Designing an antibody against a UPF0297 protein

The target is the bacterial UPF0297 protein HMPREF9709_00909: MNCDKTSIFDLKVLRQELIMISINEVIKAIEERGYNPTSQLIGYLLSGDPTYITSYKDARKKIAKFSREEVLMAIINGYLGR

The starting design is an antibody Fv: VH: QVQLVQSGAEVKKPGSSVKVSCKASGGSFSSSFYSWVRQAPGQGLEWMGWINPSSGTTNYAQKFQGRVIITADESSNTAYMELNSLKSEDTAVYYCAKEIKVPLDDDGAWHLYVPDIWGQGTMVTVSS VL: DIVLTQTPLSLPVSLGDQASISCRSSQSLYIFGPDNGLHWYLQKPGQSPKLLIYKVSDRASGVPDRFSGSGSGTDFTLKISRVEAEDLGVYFCSQNNIFYPTTFGAGTKLELK

Predicted starting complex, target first:
Amino acid sequence: MNCDKTSIFDLKVLRQELIMISINEVIKAIEERGYNPTSQLIGYLLSGDPTYITSYKDARKKIAKFSREEVLMAIINGYLGR
Amino acid sequence: QVQLVQSGAEVKKPGSSVKVSCKASGGSFSSSFYSWVRQAPGQGLEWMGWINPSSGTTNYAQKFQGRVIITADESSNTAYMELNSLKSEDTAVYYCAKEIKVPLDDDGAWHLYVPDIWGQGTMVTVSS
Amino acid sequence: DIVLTQTPLSLPVSLGDQASISCRSSQSLYIFGPDNGLHWYLQKPGQSPKLLIYKVSDRASGVPDRFSGSGSGTDFTLKISRVEAEDLGVYFCSQNNIFYPTTFGAGTKLELK
């Protein structure tokens, strides 16, 4: 296994896991405010408007650090067990 | 005061295209959605689509998918609707509407966009 | 698409009458999003539509309190407690949210007897 290839693969896997951790923190913040995370996430993903996400505990800023494509990919990969 | 001023009436031949402009004044352009709705003579209202100018995200009614292009220019505070391959059935008044954001929670998250301010309408007549 | 069915299509009244207009949706408006995406507009001849009621029951700015909206699920109602001459025109209901294409009812013409 090439060290350069292993290092690049490990960074991509680490980034995917960090995105997933951030999404889980956003979901938790939405739930702590008593809101529906499915509704807020879908509103954001379909519209491109991050103000669909609560500002509580910086959830809006946390989700907006990633592209909508990255967020969708992380959600789909989590569902698939990847 | 928010106002939407649309471009003037147009007469078009079948098979051609039309592009209607909608200039917003008196408010923040990028913080709102803009929708396009048409009304054929003596008929009801038919939604065509919306744009979020801040992200460029669009959503089109399936009937118009492939024929309509909705765009926005933040530098001029103007939304546009282009309808291609015109037919006589496309004869209508075309309205733009600015949607206001109505928050459903205390911190302004999760909200409803509601068409509130409408332009004066642009009559497009398609005749051979 | 969500179909909105308005009844009646024509509503003749005398000034001072109470008027009631119904809007029925082909399915519930409360699937994934907020349960308040039903609105009412008035269009007078030669004019753009004007927002009267949004979120089922909230009056838009400048709308008199003789206008009230109610309903839930699939059944919605606009009431005018005492009709004035300025209230004449075509009323239509509308539904919109991020999940469904926006649709409109066919309209109800409020007109003098």
């Amino acid at each position: 296994m090439n060290c350069d290839k292993t290092s690049i693969f490990d960074l991509k896997v680490l980034r995917q896991e960090l995105i997933m951790i951030s999404i889980n923190e956003v979901i938790k913040a939405i739930e702590e405010r008593g809101y529906n995370p499915t509704s807020q996430l879908i509103g954001y993903l379909l519209s491109g408007d991050p103000t669909y996400i609560t500002s509580y505990k910086d959830a809006r800023k946390k989700i907006a650090k990633f592209s909508r494509e990255e967020v969708l990919m992380a959600i789909i990969n989590g569902y698939l067990g990847r | 005061q928010v106002q939407l001023v649309q471009s003037g009436a147009e007469v078009k031949k079948p098979g051609s295209s039309v592009k209607v402009s909608c200039k917003a004044s008196g408010g923040s352009f990028s913080s709102s959605f803009y929708s396009w709705v048409r009304q054929a003579p003596g008929q009801g209202l038919e939604w065509m689509g919306w744009i979020n100018p801040s992200s460029g995200t669009t959503n089109y009614a399936q009937k118009f998918q492939g024929r309509v292009i909705i765009t926005a220019d933040e530098s001029s505070n103007t939304a546009y609707m282009e309808l291609n391959s015109l037919k006589s059935e496309d004869t209508a008044v075309y309205y733009c509407a600015k949607e206001i954001k109505v928050p459903l929670d205390d911190d302004g998250a999760w909200h409803l966009y509601v068409p509130d301010i409408w332009g004066q309408g642009t009559m497009v007549t398609v005749s051979s | 698409d969500i179909v909105l069915t308005q009844t009646p299509l024509s509503l003749p009244v005398s000034l001072g009458d109470q008027a009631s207009i119904s809007c029925r949706s082909s399915q519930s408006l409360y699937i994934f999003g907020p349960d308040n995406g039903l609105h009412w507009y008035l269009q007078k001849p030669g004019q753009s539509p004007k927002l009267l009621i949004y979120k089922v029951s909230d009056r838009a700015s400048g709308v008199p309190d003789r206008f009230s909206g109610s309903g839930s699920g699939t059944d919605f109602t606009l009431k005018i407690s005492r009709v004035e001459a300025e209230d004449l025109g075509v009323y239509f209901c509308s539904q919109n949210n991020i999940f469904y294409p926006t649709t409109f009812g066919a309209g109800t013409k409020l007109e003098l007897k």

Antibody residues carry HC for the heavy chain or LC for the light chain, and unprefixed residues belong to the target. Numbering runs sequentially along each chain. All structures and binding effects here are predictions, with no experimental measurement behind them.

The site runs from a helix bearing S39, I42, L46 and S47 through a more polar stretch containing D49, T51, Y52 and T54, with R33, Y35 and R68 nearby. HC CDR1 and CDR2 gather around S47, LC CDR3 rests against the helix, and the long HC CDR3 reaches from D49 to Y35. Each round mutates the best design so far, called the reference.

Round 1 combines HC A109F with LC G33P/I98V. Under this variant, interaction with the target is predicted to be disfavoured. In the reference, HC A109 lies against T54 and LC I98 against L46 and S47, while LC G33 has no stable partner. Phenylalanine may crowd the first spot and valine underfill the second, but the variant cannot be placed reliably.

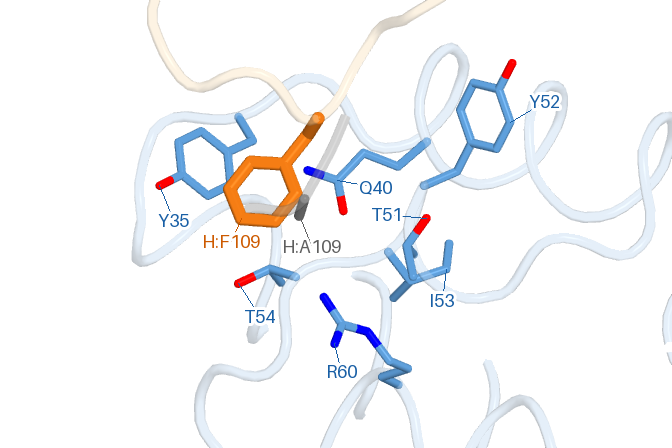
HC A109F near target Y35, Y52 and T54, with the old side chain gray, the new one orange and target residues blue. Only one of the repeated predictions is pictured each time, with dashes for its possible hydrogen bonds; a bond that most other predictions lack is treated as absent in the text.

Round 2 tries HC K101Y/D107G, a far weaker predicted hit than the reference. HC K101 normally hydrogen-bonds to T51, and HC D107 to T54. The new binding mode is uncertain, but glycine has no side chain to offer T54, and rigid tyrosine may be a poor stand-in for flexible lysine.

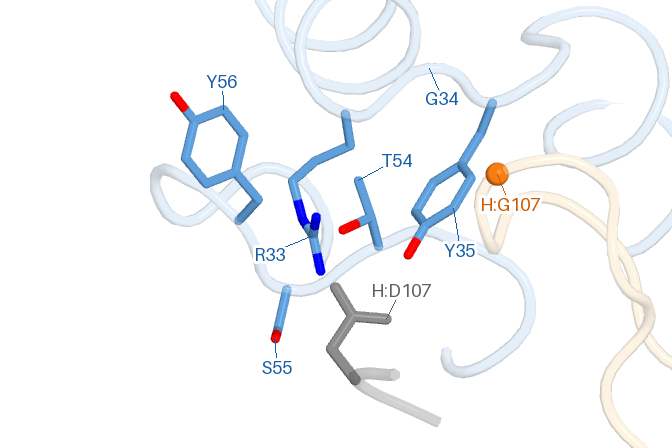
HC D107G, overlaid on the reference pose, near target R33, Y35 and T54.

In round 3, the HC N52L and LC I98H variant, set against the reference, is a weaker predicted binder. Leucine lacks the amide with which HC N52 can bond to the S47 backbone, and histidine brings polarity to a spot beside hydrophobic L46. Either could hurt, and there is no dependable structure to tell them apart.

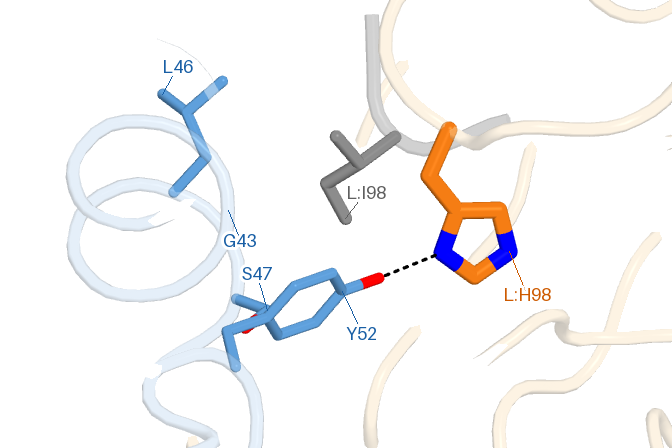
LC I98H beside target G43, L46, S47 and Y52.

With HC D106E and LC F99W in place in round 4, modelled binding is about the same as for the reference. HC 106 goes from grazing R33 and Y35 to having no lasting contact. The tryptophan at LC 99 keeps I42 but loses L46, and HC D107 stops packing against T54. The extra bulk brings no evident benefit, and the starting design stays the reference.

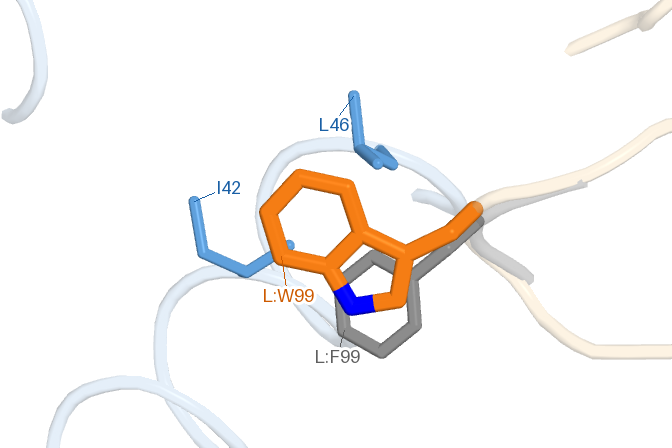
LC F99W beside target I42 and L46.

In round 5, HC S55Y/H111F, when placed in the reference, shifts predicted binding sharply for the worse. Small HC S55 sits against G48, where tyrosine may not fit. HC H111 hydrogen-bonds to D49 while leaning on T51 and Y52, and phenylalanine offers a ring without the bonding nitrogens. Both explanations are tentative, since the variant's pose is unresolved.

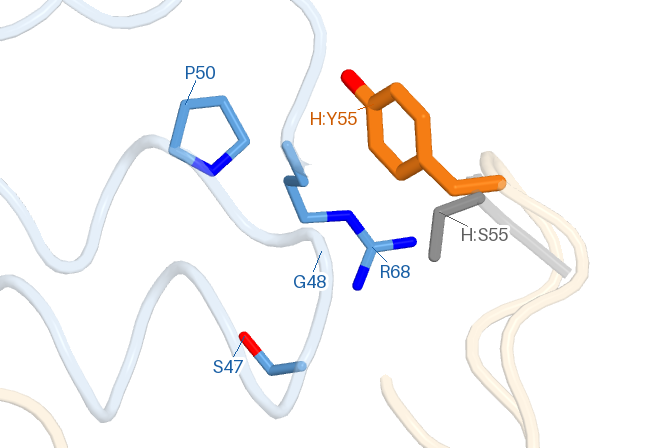
HC S55Y, overlaid on the reference pose, near target S47, G48 and R68.

Round 6, HC A109L/W110M/H111Y, seems to diminish predicted affinity greatly. It replaces three consecutive CDR3 residues that touch T54, S39, Y52, T51 and D49. No trustworthy complex emerges, so the loss cannot be traced to one mutation.

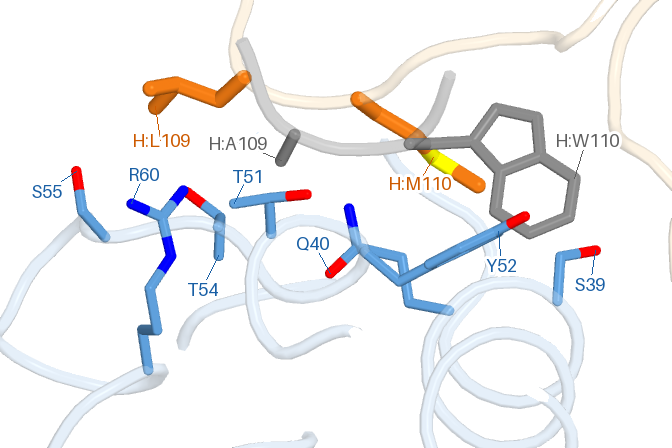
HC A109L/W110M among target S39, Y52 and T54.

Under round 7's HC D107E/W110Q, interaction with the target is predicted to be strongly favoured. Aspartate at HC 107 engages only T54. Glutamate keeps that contact and adds a salt bridge to R33, packing against Y35, and hydrogen bonds to Y35 and the S55 backbone. Its extra methylene plausibly supplies the reach.

Meanwhile, HC 110 trades tryptophan's contacts with S39 and Y52 for glutamine's with Y35. HC D105 gains a hydrogen bond to Y35 and HC A109 settles against it, so the loop now gathers around this tyrosine. The two mutations are not tested apart, and both enter the new reference.

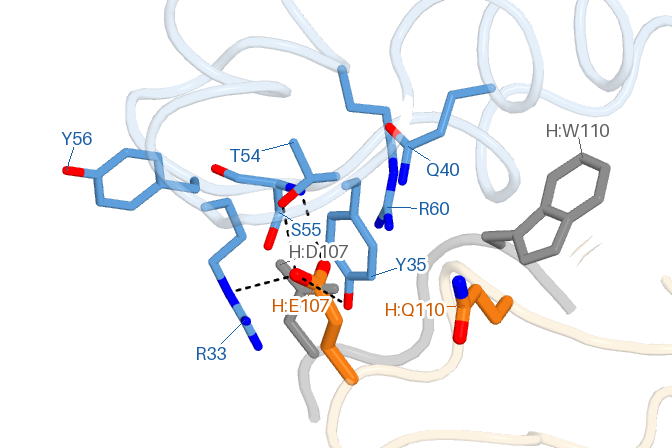
HC D107E/W110Q with target R33, Y35, T54 and S55.

Round 8 gives the binder HC Q110M/H111E, a much weaker computed hit than the reference. It alters a Y35 contact and puts an acid where histidine bonds to acidic D49. Charge repulsion is a reasonable guess, though the model finds no convincing arrangement.

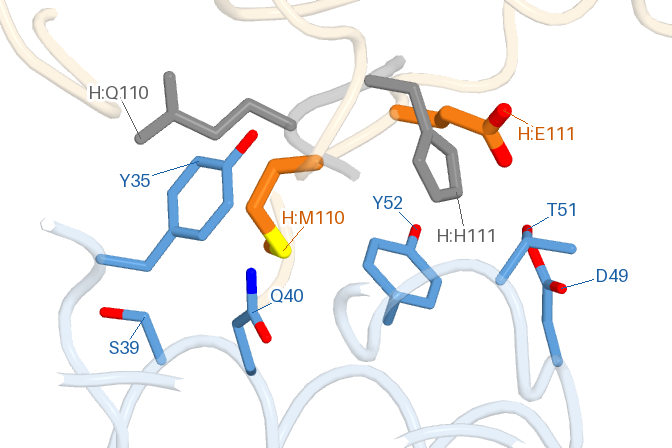
HC Q110M/H111E, overlaid on the reference pose, near target Y35, D49 and Y52.

Round 9's HC F33H/A109K variant, set against the reference, is expected to be a far weaker binder. HC F33 rests on S47 and HC A109 on Y35. The new contacts are uncertain, but these nonpolar side chains may suit their spots better than a polar ring and a long, charged lysine.

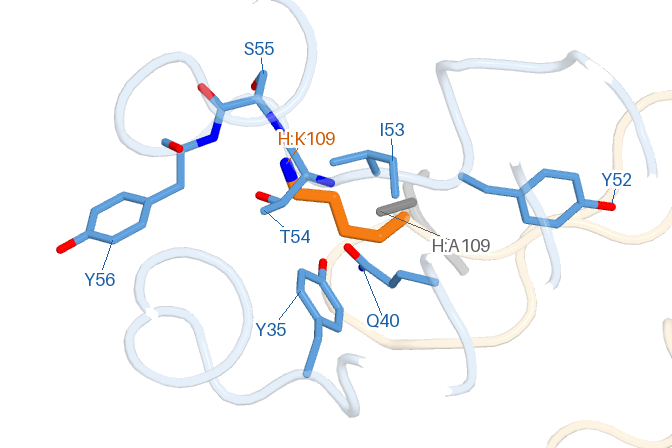
HC A109K, overlaid on the reference pose, near target Y35, Y52 and T54.

With HC S32N and LC P34A/F99Y in place in round 10, predicted binding roughly matches the reference. Neither HC 32 nor LC 34 holds the target before or after. Tyrosine at LC 99 preserves the I42 contact and adds hydrogen bonds to the side chain and backbone of S39. HC T57 also gains packing against R68, and LC I98 against Y52. The contacts do not explain the lack of improvement, and the reference is unchanged.

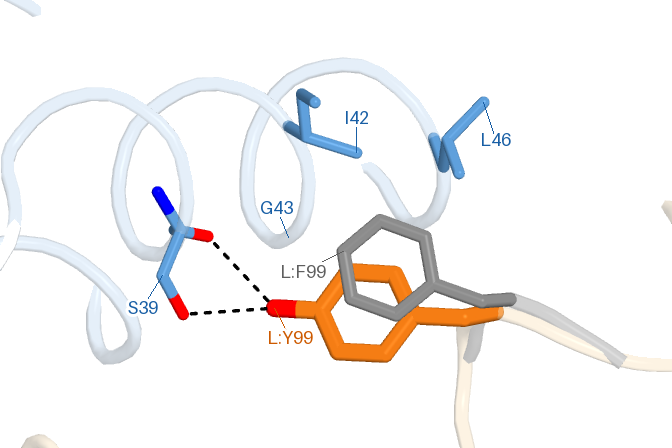
LC F99Y beside target S39, I42 and L46.

In round 11, placing HC N52L and LC I98D/F99L in the reference shifts modelled binding unfavourably. HC 52 exchanges its bond to the S47 backbone for contact with charged D49, an unlikely partner for leucine. LC 98 swaps packing against G43 and S47 for a hydrogen bond to Y52, and LC L99 only brushes I42. HC S55 and HC T57 pick up the S47 backbone, but apparently cannot make up for the thinner packing and the loss of HC H111's bond to D49.

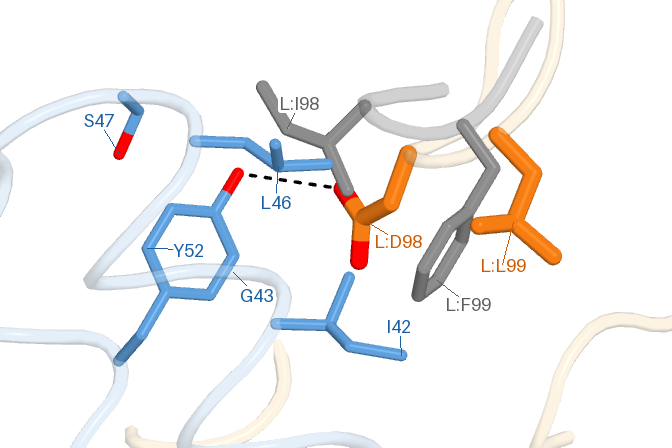
LC I98D/F99L near target I42, S47 and Y52.

Round 12, HC K101R with LC P34A/F99Y, seems to enhance predicted affinity. Arginine keeps lysine's hydrogen bond to T51, and LC 34 still has no steady partner. LC Y99 again bonds to S39 while touching I42, and the added packing against R68 and Y52 returns, although LC F32 loses its packing against S39.

Round 10 has the same LC mutations without a gain, which points toward the arginine. However, that round also carries HC S32N, and arginine shows no new contact to explain an advantage. All three mutations go forward into the reference.

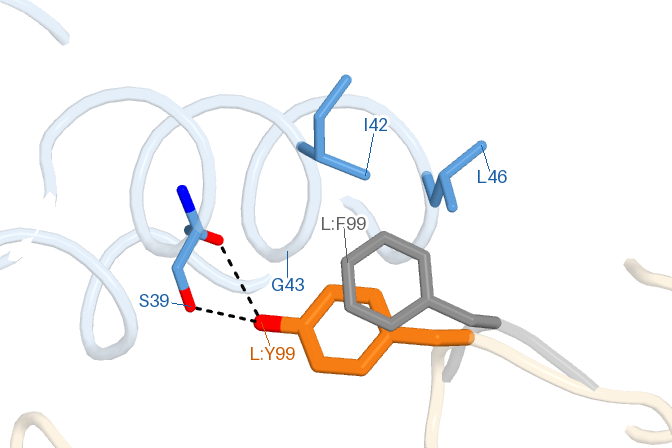
LC F99Y with target S39, I42, G43 and L46.

Under HC S55N/E107D/H111I in round 13, the computed interaction is heavily disfavoured. HC 55 turns a glancing contact into a hydrogen bond to the G48 backbone. Aspartate at HC 107 still reaches R33 and Y35 and bonds to T54, but loses the S55 backbone bond and T54 packing. Isoleucine at HC 111 retains T51 and Y52 and adds a backbone hydrogen bond to Y52, yet gives up D49. The losses at these two CDR3 positions probably outweigh the gains, which include extra LC packing on the helix.

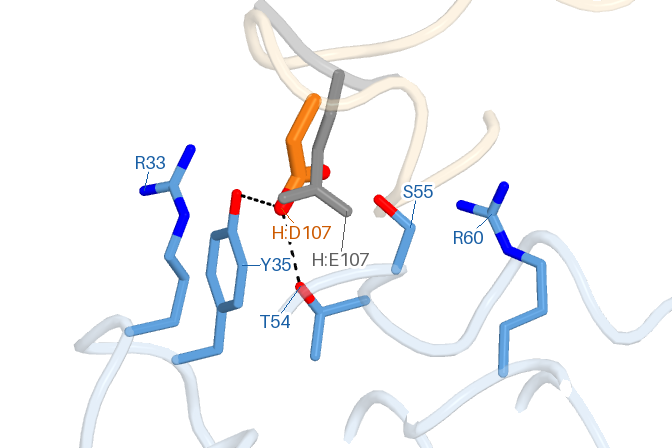
HC E107D among target R33, Y35, T54 and S55.

The round 14 binder, with HC D105S/G108M/Y113W, is a far weaker predicted hit than the reference. HC D105 bonds to Y35, HC G108 skims T51, and HC Y113 bonds to D49 and lies against Y52. Removing the carboxylate and the tyrosine hydroxyl, or filling out a flexible glycine, could each unsettle the loop. The variant's placement is too uncertain to say which.

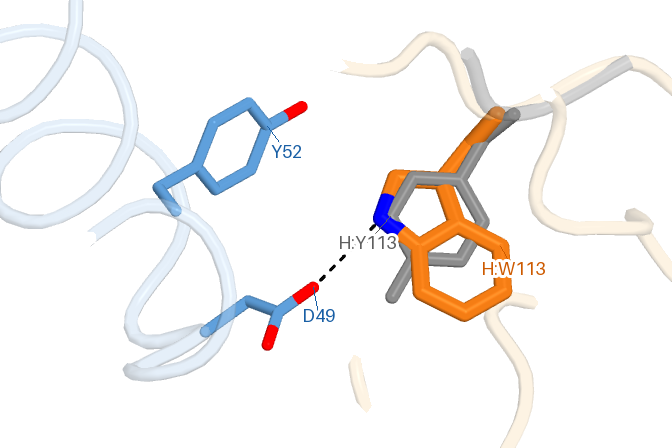
HC Y113W beside target D49 and Y52.

In round 15, the HC R101K/H111F variant is modelled as a much weaker binder than the reference. Lysine still bonds to T51 and phenylalanine still covers T51 and Y52, but HC 111's hydrogen bond to D49 disappears. So do HC D106's salt bridge to R33 and some packing at T54 and S47, despite new HC CDR1 and CDR2 contacts around S47 and D49. Since earlier references tolerate lysine, the missing histidine is the likelier main cause.

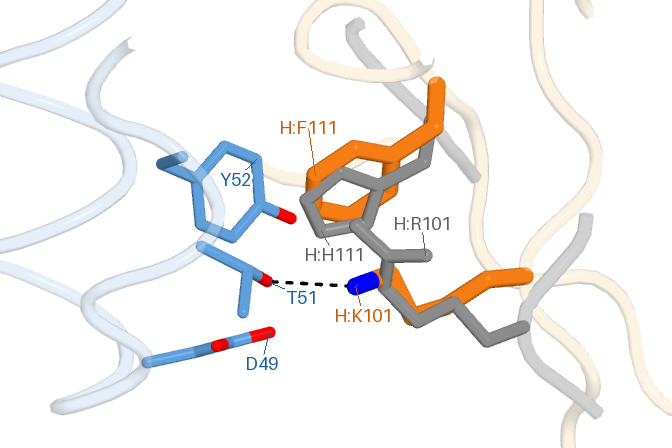
HC R101K/H111F beside target D49, T51 and Y52.

With HC G108L and LC F32L/I98R in place in round 16, expected binding is far weaker than for the reference. HC G108 and LC F32 make only faint contacts, while LC I98 nestles against S47 and Y52. No reliable pose is available, but leucine may strain the HC loop, and arginine may be too long and polar for LC 98.

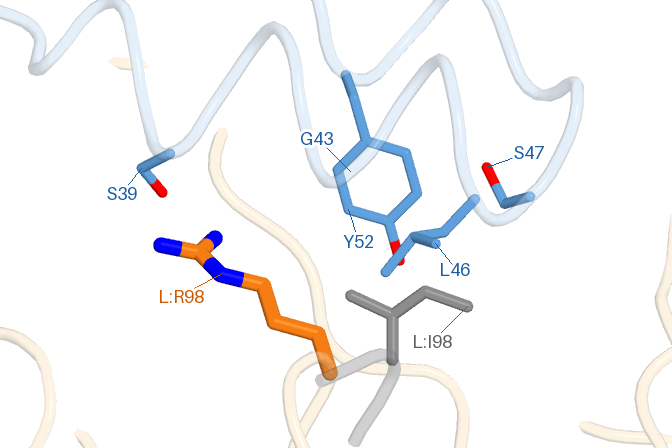
LC I98R, overlaid on the reference pose, near target G43, S47 and Y52.

The best design is the one from round 12, carrying HC K101R/D107E/W110Q and LC P34A/F99Y. It is predicted to bind far better than the start, with moderate confidence in its interface.

Its sequence is: VH: QVQLVQSGAEVKKPGSSVKVSCKASGGSFSSSFYSWVRQAPGQGLEWMGWINPSSGTTNYAQKFQGRVIITADESSNTAYMELNSLKSEDTAVYYCAKEIRVPLDDEGAQHLYVPDIWGQGTMVTVSS VL: DIVLTQTPLSLPVSLGDQASISCRSSQSLYIFGADNGLHWYLQKPGQSPKLLIYKVSDRASGVPDRFSGSGSGTDFTLKISRVEAEDLGVYFCSQNNIYYPTTFGAGTKLELK

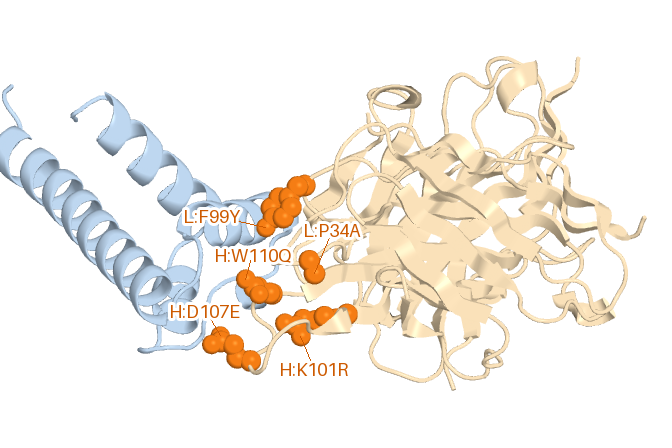
The final complex, with the target pale blue, the antibody pale orange and the side chains that differ from the start as orange spheres.

The predictions favour an HC CDR3 that meets R33 and Y35 with acidic and polar side chains: aspartates at HC 105 and HC 106, and glutamate at HC 107 paired with glutamine at HC 110. They also favour hydrogen-bond donors facing D49 and T51, namely HC H111, HC Y113 and HC R101. Along the helix, the preferred design surrounds S47 with HC F33, HC W50, HC N52 and HC T57, keeps a hydrophobic isoleucine at LC 98, and uses tyrosine at LC 99 to span I42 and S39.

The clearest thing to avoid is replacing HC H111, since every variant that does so is predicted to bind far more weakly. Bulk at HC 108 or HC 109, and smaller or more polar residues at LC 98, also accompany losses. These mutations always come with others, so each warning is an inference, but together they favour keeping close-fitting residues in place while extending the polar contacts around them.